Engineer: The target is the Veg protein from Clostridium, or possibly one domain of it: MEKNATIASIKKYLEGHIGEKVTLKANGGRKKIFVDSGVLEGVYPSIFVVRLETGAQRTVTYSYSDILTKTVQLYFGG

The starting binder is an antibody Fv: VH: QVQLVESGGGVVQPGRSLRLSCAASGFTFSDYHMHWVRQAPGKGLEWVALIHDDSDITYYADSVKGRFTISRDNSKNTVYLQVNTLRAEDTALYYCARDKAYEGGVHSNNLAYWGQGTLVTVSS VL: QSVLTQPPSVSAAPGQMVTISCSGSSSNIGRYYVSWYQHLPGTAPKLLIYDNNKRPSGIPDRFSGSKSGTSVTLGITGLQTGDEADYYCGTPERAFSPYVFGGGTKLTVL

Predicted complex (target, then binder):
């Protein structure tokens, strides 16, 4: 059985991917799915930050529990 | 310990249908996107379909779009491929594959685990 | 007709080195991470390289990957007869889908 994710394991994994391209899939509520691409800009004690490719270099911020609950899912690809 | 076991293949006439199944074990199935990949005799690997972990998004190769349907039942740890209106060119060994999700909702778009495949032969 | 182009075959003697190329476009290899798969006859495909140049546990370091622009290369050194297989590159064409494979390269160890 593969190990379960924790906030600590997610944070550690993301720390190794700062500066990498990532795709976000986020649940926007009411069955809406938001998909966007960006760069993992920073990993902080309670949150991480993604700089989006589209628009005026907008950033979005999520907690690590957002990954645990799959409110946001990340895909590292390049 | 990760296992994927495909079933449901067989010999069928053109225009008929089959339902392929892939039983998963050794991991938290509901955390992972699942793929079908096929290989026709003497040919290379061809990606067929993808379903996201909660079934909210599916994708298909153009060659099967409109004829094949991917689905999953997370309570049974099983992914399915309904293959309809079969043609001779659909003859292939069909593999189930899991992506490499690393930390819960973090995915890396690669096919780390594969089953042994189930053979579909479309013959008149 | 794969969107990713690989040579159909390569060959080298045991102990030698070979490279296998995979050429794509800005919409796939130029944007997304590439994986390499080894397919031995009678077995399931096996992930050999992921994220352009990383090896899964159990893959020896004589296998390597690299990326330049819209092309990637698999390198295999110290060739063994057991390396005789088909090799495929793979990558998304856009986020989440569709995934695409190269046409495959048959490696023959002489």
């Amino acid at each position: 059985m593969e190990k379960n994710a924790t906030i600590a394991s997610i944070k550690k994994y993301l720390e190794g991917h700062i500066g990498e391209k990532v795709t976000l899939k986020a649940n926007g509520g009411r069955k809406k799915i938001f998909v966007d691409s960006g760069v993992l800009e920073g990993v902080y004690p309670s949150i991480f930050v993604v700089r989006l490719e589209t628009g005026a270099q907008r950033t979005v911020t999520y907690s690590y529990s957002d990954i645990l609950t799959k409110t946001v899912q990340l895909y590292f690809g390049g | 310990q990760v296992q994927l076991v495909e079933s449901g293949g067989g010999v069928v006439q053109p225009g008929r249908s089959l339902r392929l199944s892939c039983a998963a074990s050794g991991f938290t199935f509901s955390d992972y996107h699942m793929h079908w990949v096929r290989q026709a005799p003497g040919k290379g690997l061809e990606w067929v379909a993808l379903i996201h972990d909660d079934s909210d998004i599916t994708y298909y190769a153009d060659s099967v779009k409109g004829r094949f349907t991917i689905s999953r039942d997370n309570s049974k740890n099983t992914v399915y491929l309904q293959v309809n209106t079969l043609r001779a060119e659909d003859t292939a060994l069909y593999y189930c594959a899991r992506d490499k999700a690393y930390e819960g909702g973090v995915h890396s778009n690669n096919l780390a685990y594969w089953g042994q495949g189930t053979l579909v032969t479309v013959s008149s | 007709q794969s969107v990713l182009t690989q040579p159909p075959s390569v060959s080298a003697a045991p102990g030698q080195m070979v490279t296998i190329s995979c050429s794509g476009s800005s919409s796939n290899i130029g944007r997304y991470y590439v994986s390499w798969y080894q397919h031995l006859p009678g077995t399931a495909p096996k992930l050999l390289i992921y994220d352009n140049n990383k090896r899964p546990s159990g893959i020896p370091d004589r296998f390597s990957g690299s990326k330049s622009g819209t092309s990637v290369t698999l390198g295999i050194t110290g060739l063994q007869t057991g390396d005789e297989a088909d090799y495929y590159c793979g990558t998304p064409e856009r986020a989440f889908s569709p995934y695409v494979f190269g046409g495959g390269t048959k490696l023959t160890v002489l």

Where is the site?

Analyst: It spans a helical patch around target I10, Y13 and I67, a loop carrying K70, and strands including T23, S37 and Q73 to G78. Binder residues are labelled heavy or light and numbered sequentially along each chain; all others are the target's. Every structure and outcome here comes from prediction, with no assay behind it.

Engineer: The first candidate swaps H to Q at heavy position 52, in CDR-H2, where the histidine lies against K25 and hydrogen-bonds to it. Is it predicted to bind worse than the start?

Analyst: No, far better, and it becomes the parent sequence. The glutamine hydrogen-bonds to K70 and Q73. The pose shifts, adding backbone bonds to I67 and K21 while losing salt bridges from heavy D31 and D54, so the gain may reflect the whole rearrangement.

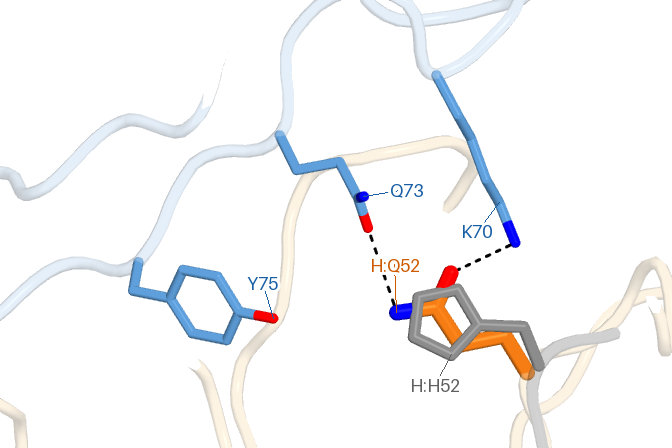
H to Q at heavy 52 near target K70, Q73 and Y75, with the old binder laid onto the new pose, the old side chain gray, the new orange and target residues blue. Each close-up shows one of several predicted models, with close polar atoms joined by dashes; the text follows the consensus of the predictions, so the two can differ.

Engineer: In CDR-H3, heavy E103 touches A5, and heavy V106 meets Y13, L74 and F76. True or false: E to L at 103 with V to L at 106 costs predicted binding.

Analyst: False; it gains, and both swaps carry forward. Heavy L103 reaches A5, S9, I10 and Y13, while heavy L106 nestles among I10, Y13, L14, I67 and L74. Leucines plausibly suit this largely hydrophobic patch, though the pair's contributions can't be separated here.

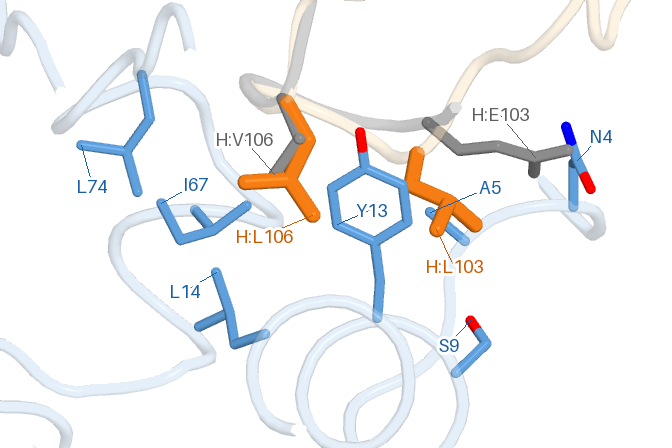
E to L at heavy 103 and V to L at heavy 106, near target S9, Y13, L14, I67 and L74.

Engineer: Neighbouring heavy Y102 now only grazes E2. Tag Y to L at position 102: better, worse or tie?

Analyst: Better, by prediction, making this the parent sequence. The leucine settles against Y13, although heavy L103 loses Y13 and heavy L106 loses L14. A smaller nonpolar side chain may fit beside that ring more easily.

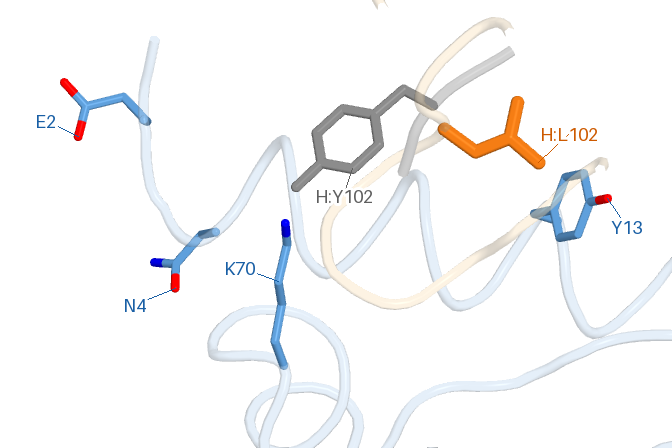
Y to L at heavy 102, with target E2, N4, Y13 and K70.

Engineer: Light R31, in CDR-L1, lies along S37, hydrogen-bonds to it and forms a salt bridge with E53. Is R to Y at position 31 worth synthesizing for tighter binding?

Analyst: No, it is predicted to bind far worse. The tyrosine keeps S37, touches T23 and bonds to the V22 backbone, but the salt bridge goes, as do neighbouring backbone bonds to K21 and F76. The new contacts apparently can't compensate.

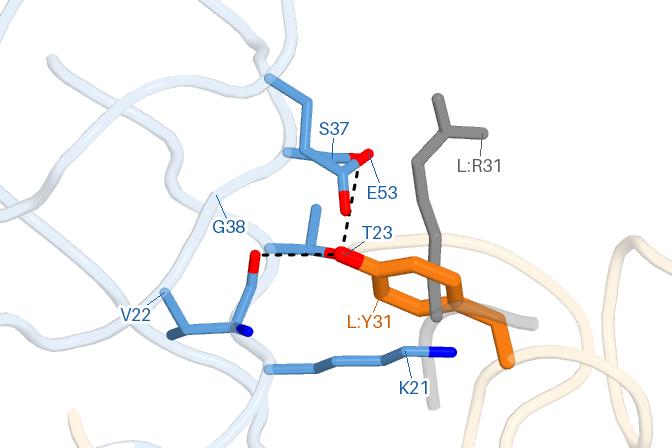
R to Y at light 31, near target V22, T23, S37 and E53.

Engineer: Heavy L102 rests on Y13. Tell me if L to I at position 102 compromises binding.

Analyst: Yes, predicted binding falls, so leucine stays. Isoleucine still meets Y13, and the contacts don't explain the drop. Branching closer to the backbone might suit this loop less well.

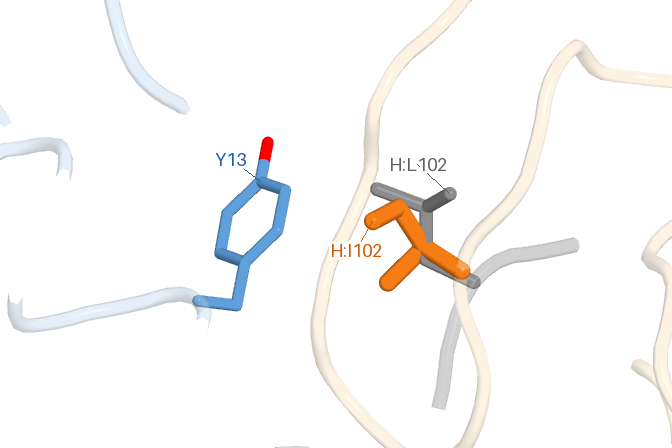
L to I at heavy 102, beside target Y13.

Engineer: Light Y33, in CDR-L1, hydrogen-bonds to E20, makes a backbone bond with F76 and covers F76 to G78. Is Y to Q at position 33 worse than the parent sequence?

Analyst: Yes, far worse in the prediction. No reliable pose emerges, so its contacts are unknown. Glutamine can hydrogen-bond, but may be a poor substitute for a broad ring lying over glycines.

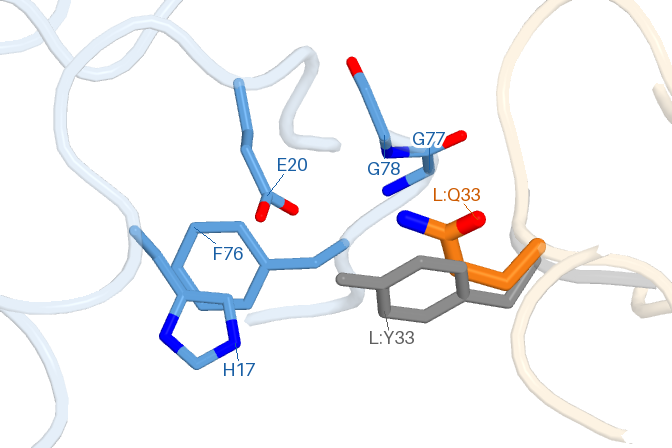
Y to Q at light 33, laid onto the parent pose, near target E20, F76, G77 and G78.

Engineer: Heavy L103 sits against S9 and I10. True or false: reverting L to E at position 103 costs binding.

Analyst: True, the predicted loss is large. Glutamate touches T6 instead, and light-chain contacts with K21, T23 and V35 disappear. This isolates the value of leucine here, probably because a charge is unwelcome beside I10.

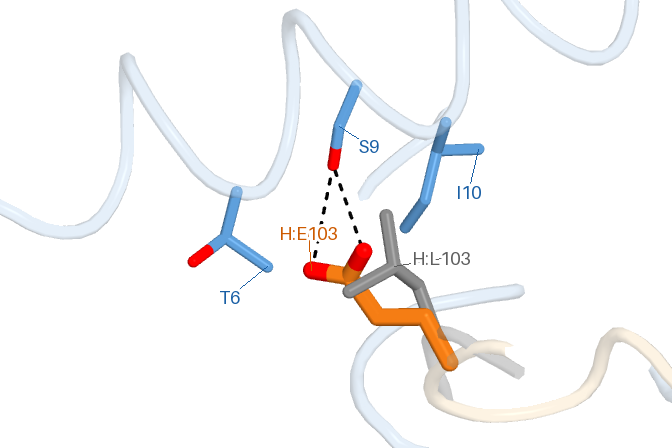
L to E at heavy 103, with target T6, S9 and I10.

Engineer: Back to light Y33, which reaches E20 and F76 to G78. How would you tag Y to L at position 33?

Analyst: Predicted worse, by a wide margin. Leucine retains F76 and G77 but misses E20 and G78, and light N52 and light K67 lose their bonds to the G77 backbone. Taken with glutamine, this suggests that neither polarity nor hydrophobicity alone replaces tyrosine.

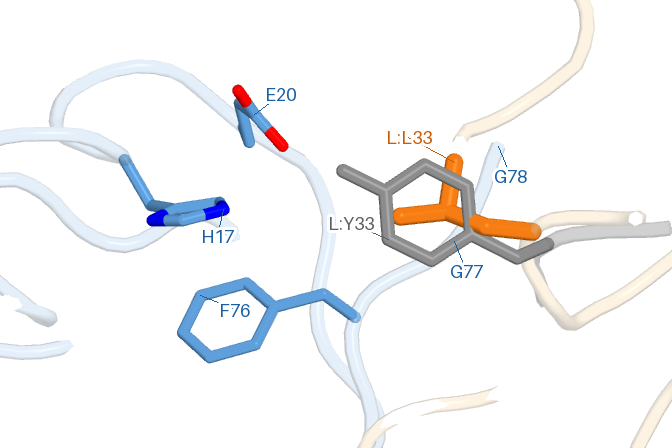
Y to L at light 33, near target E20, F76, G77 and G78.

Engineer: In CDR-H2, heavy D53 forms a salt bridge with K70, and heavy Y59 hydrogen-bonds to K25. Is D to T at 53 with Y to P at 59 worth making?

Analyst: No, expect much weaker binding. Threonine only brushes Q73, and proline makes no lasting contact. The pose shifts, and heavy D54 also loses its bridge to K70, though heavy D31 gains one. Lost lysine contacts or proline's backbone constraint could be responsible; neither swap can be singled out.

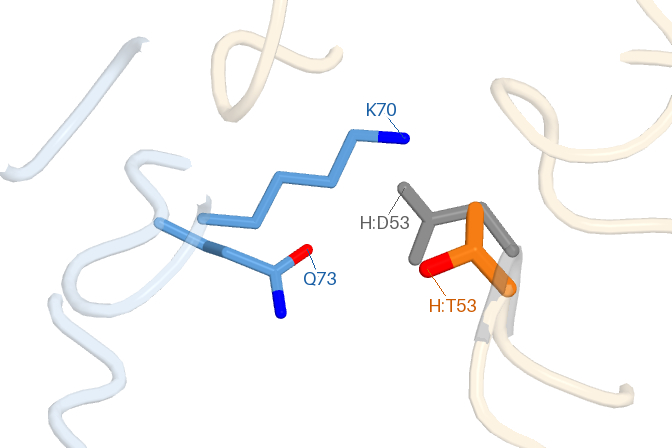
D to T at heavy 53 near target K70 and Q73, with the old binder laid onto the new pose.

Engineer: Heavy D54 also pairs its charge with K70. Does D to I at position 54 compromise binding?

Analyst: Yes, the model has it weaker. Isoleucine leans on K70, but nonpolar contact probably can't repay the lost salt bridge.

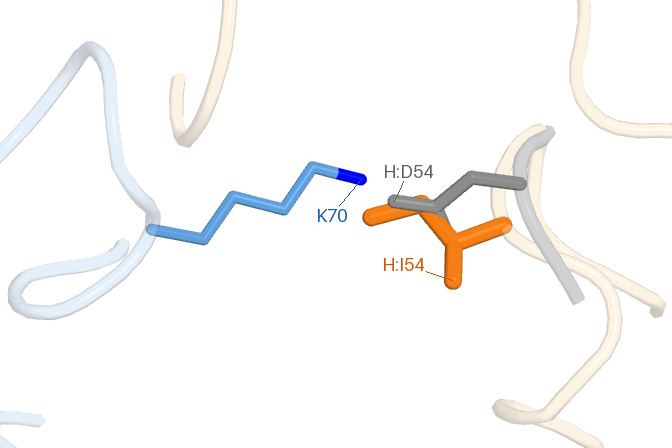
D to I at heavy 54, beside target K70.

Engineer: In CDR-H3, heavy L106 contacts I10, Y13, I67 and L74, and heavy N109 meets Y75. Is L to V at 106 with N to G at 109 worse than the parent sequence?

Analyst: Yes, it is predicted worse. Valine keeps only Y13, and glycine scarcely reaches Y75. Both smaller residues plausibly leave space unfilled, so the blame can't be assigned to either.

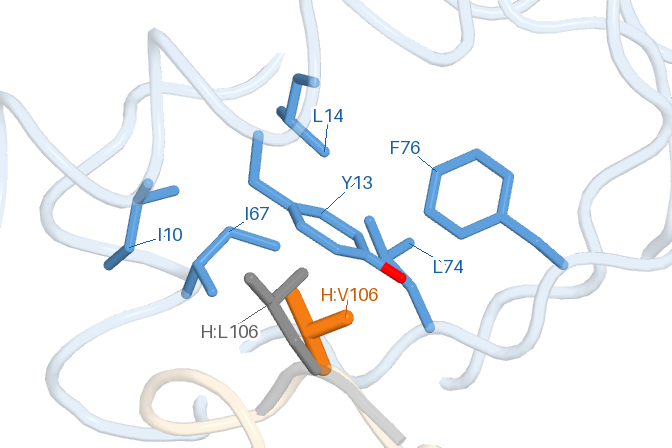
L to V at heavy 106, among target I10, Y13, L14, I67, L74 and F76.

Engineer: Light R31 engages S37 and E53. True or false: R to K at position 31 costs binding.

Analyst: True, computed binding drops. Lysine merely skims T23, S37, G77 and G78, with no bridge to E53. Charge alone seems insufficient without arginine's reach and multiple hydrogen-bond donors.

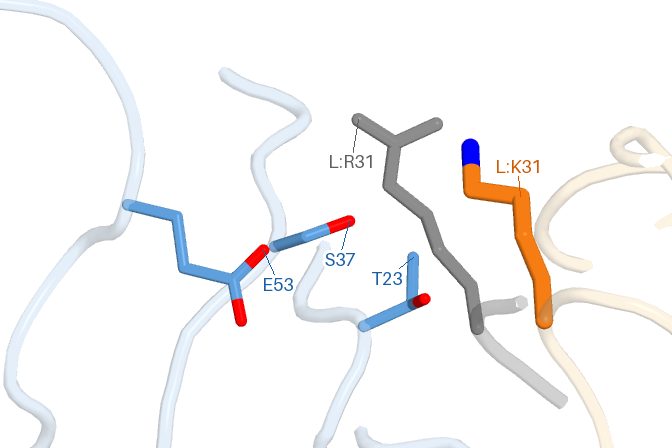
R to K at light 31, with target T23, S37 and E53.

Engineer: Heavy Y59 bonds to K25, and light Y32, in CDR-L1, lies against T23 and Y75. Tag Y to F at heavy 59 with Y to D at light 32.

Analyst: Far worse, and the prediction yields no trustworthy pose. One swap removes a hydrogen-bonding hydroxyl, and the other replaces a ring with a charge. Either could matter.

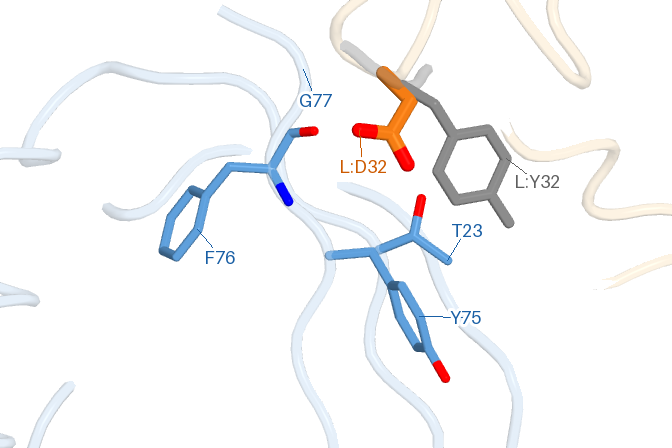
Y to D at light 32, laid onto the parent pose, near target T23, Y75, F76 and G77.

Engineer: Given light R31's bonds to S37 and E53, is R to T at position 31 worth synthesizing?

Analyst: No, it is expected to bind far worse. Threonine makes only glancing contact with K21, T23 and G77, and light N52 loses its bond to G77. Like tyrosine and lysine, it misses the E53 bridge, a likely shared cause.

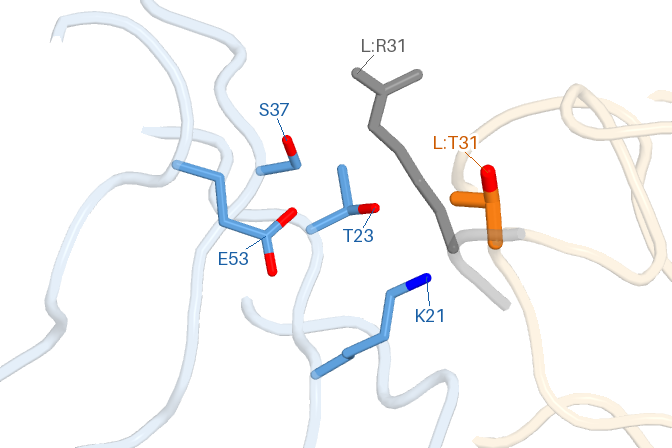
R to T at light 31, with target K21, T23, S37 and E53.

Engineer: Heavy I57, in CDR-H2, hardly touches Q73. Tell me if I to L at position 57 compromises binding.

Analyst: Yes, predicted binding is weaker. Leucine is just as marginal against Q73, so the contacts offer no explanation.

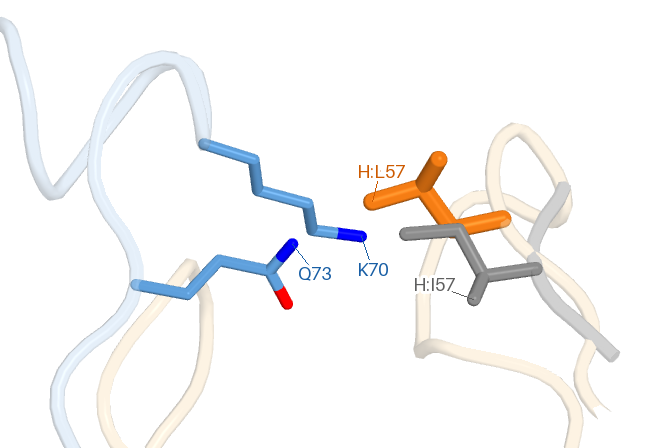
I to L at heavy 57, near target K70 and Q73.

Engineer: Heavy D54 has its salt bridge to K70. Is D to S at position 54 worse than the parent sequence?

Analyst: Yes, it is modelled as worse. Serine only grazes K70, and the pose shifts. Both polar and nonpolar neutral replacements lose ground, which points to the negative charge.

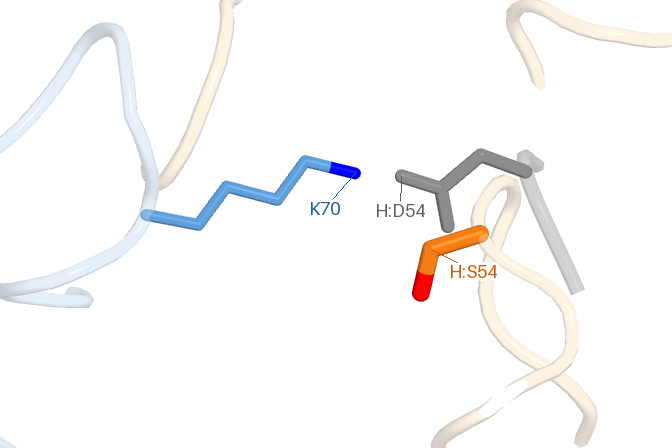
D to S at heavy 54, beside target K70.

Engineer: Which design is best overall?

Analyst: The parent sequence with heavy Q52, L102, L103 and L106, predicted to bind far better than the start, with a confidently modelled interface: VH: QVQLVESGGGVVQPGRSLRLSCAASGFTFSDYHMHWVRQAPGKGLEWVALIQDDSDITYYADSVKGRFTISRDNSKNTVYLQVNTLRAEDTALYYCARDKALLGGLHSNNLAYWGQGTLVTVSS VL: QSVLTQPPSVSAAPGQMVTISCSGSSSNIGRYYVSWYQHLPGTAPKLLIYDNNKRPSGIPDRFSGSKSGTSVTLGITGLQTGDEADYYCGTPERAFSPYVFGGGTKLTVL

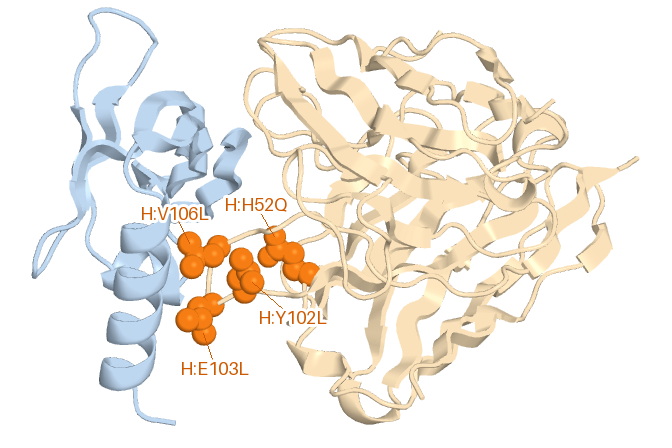
The final complex, with the target pale blue, the binder pale orange and side chains that differ from the start as orange spheres.

Engineer: What does this target want from a binder?

Analyst: The predictions favor leucines at heavy 102, 103 and 106 against the hydrophobic patch of I10, Y13, I67 and L74, although heavy 106 is never changed alone. Beside them, heavy G105 and H107 make backbone bonds to L74. The polar side favors glutamine at heavy 52 for Q73 and aspartate at heavy 54 for K70. The light chain needs arginine at 31 for S37 and E53, and tyrosine at 33 for E20 and F76 to G78. Heavy D53, Y59 and N109 and light Y32 look worth keeping, though the evidence comes only from paired swaps.

Avoid glutamate at heavy 103, neutral residues at heavy 54, and replacing light R31 or Y33. Even conservative swaps, such as exchanging leucine and isoleucine at heavy 57 or 102, are predicted to weaken binding.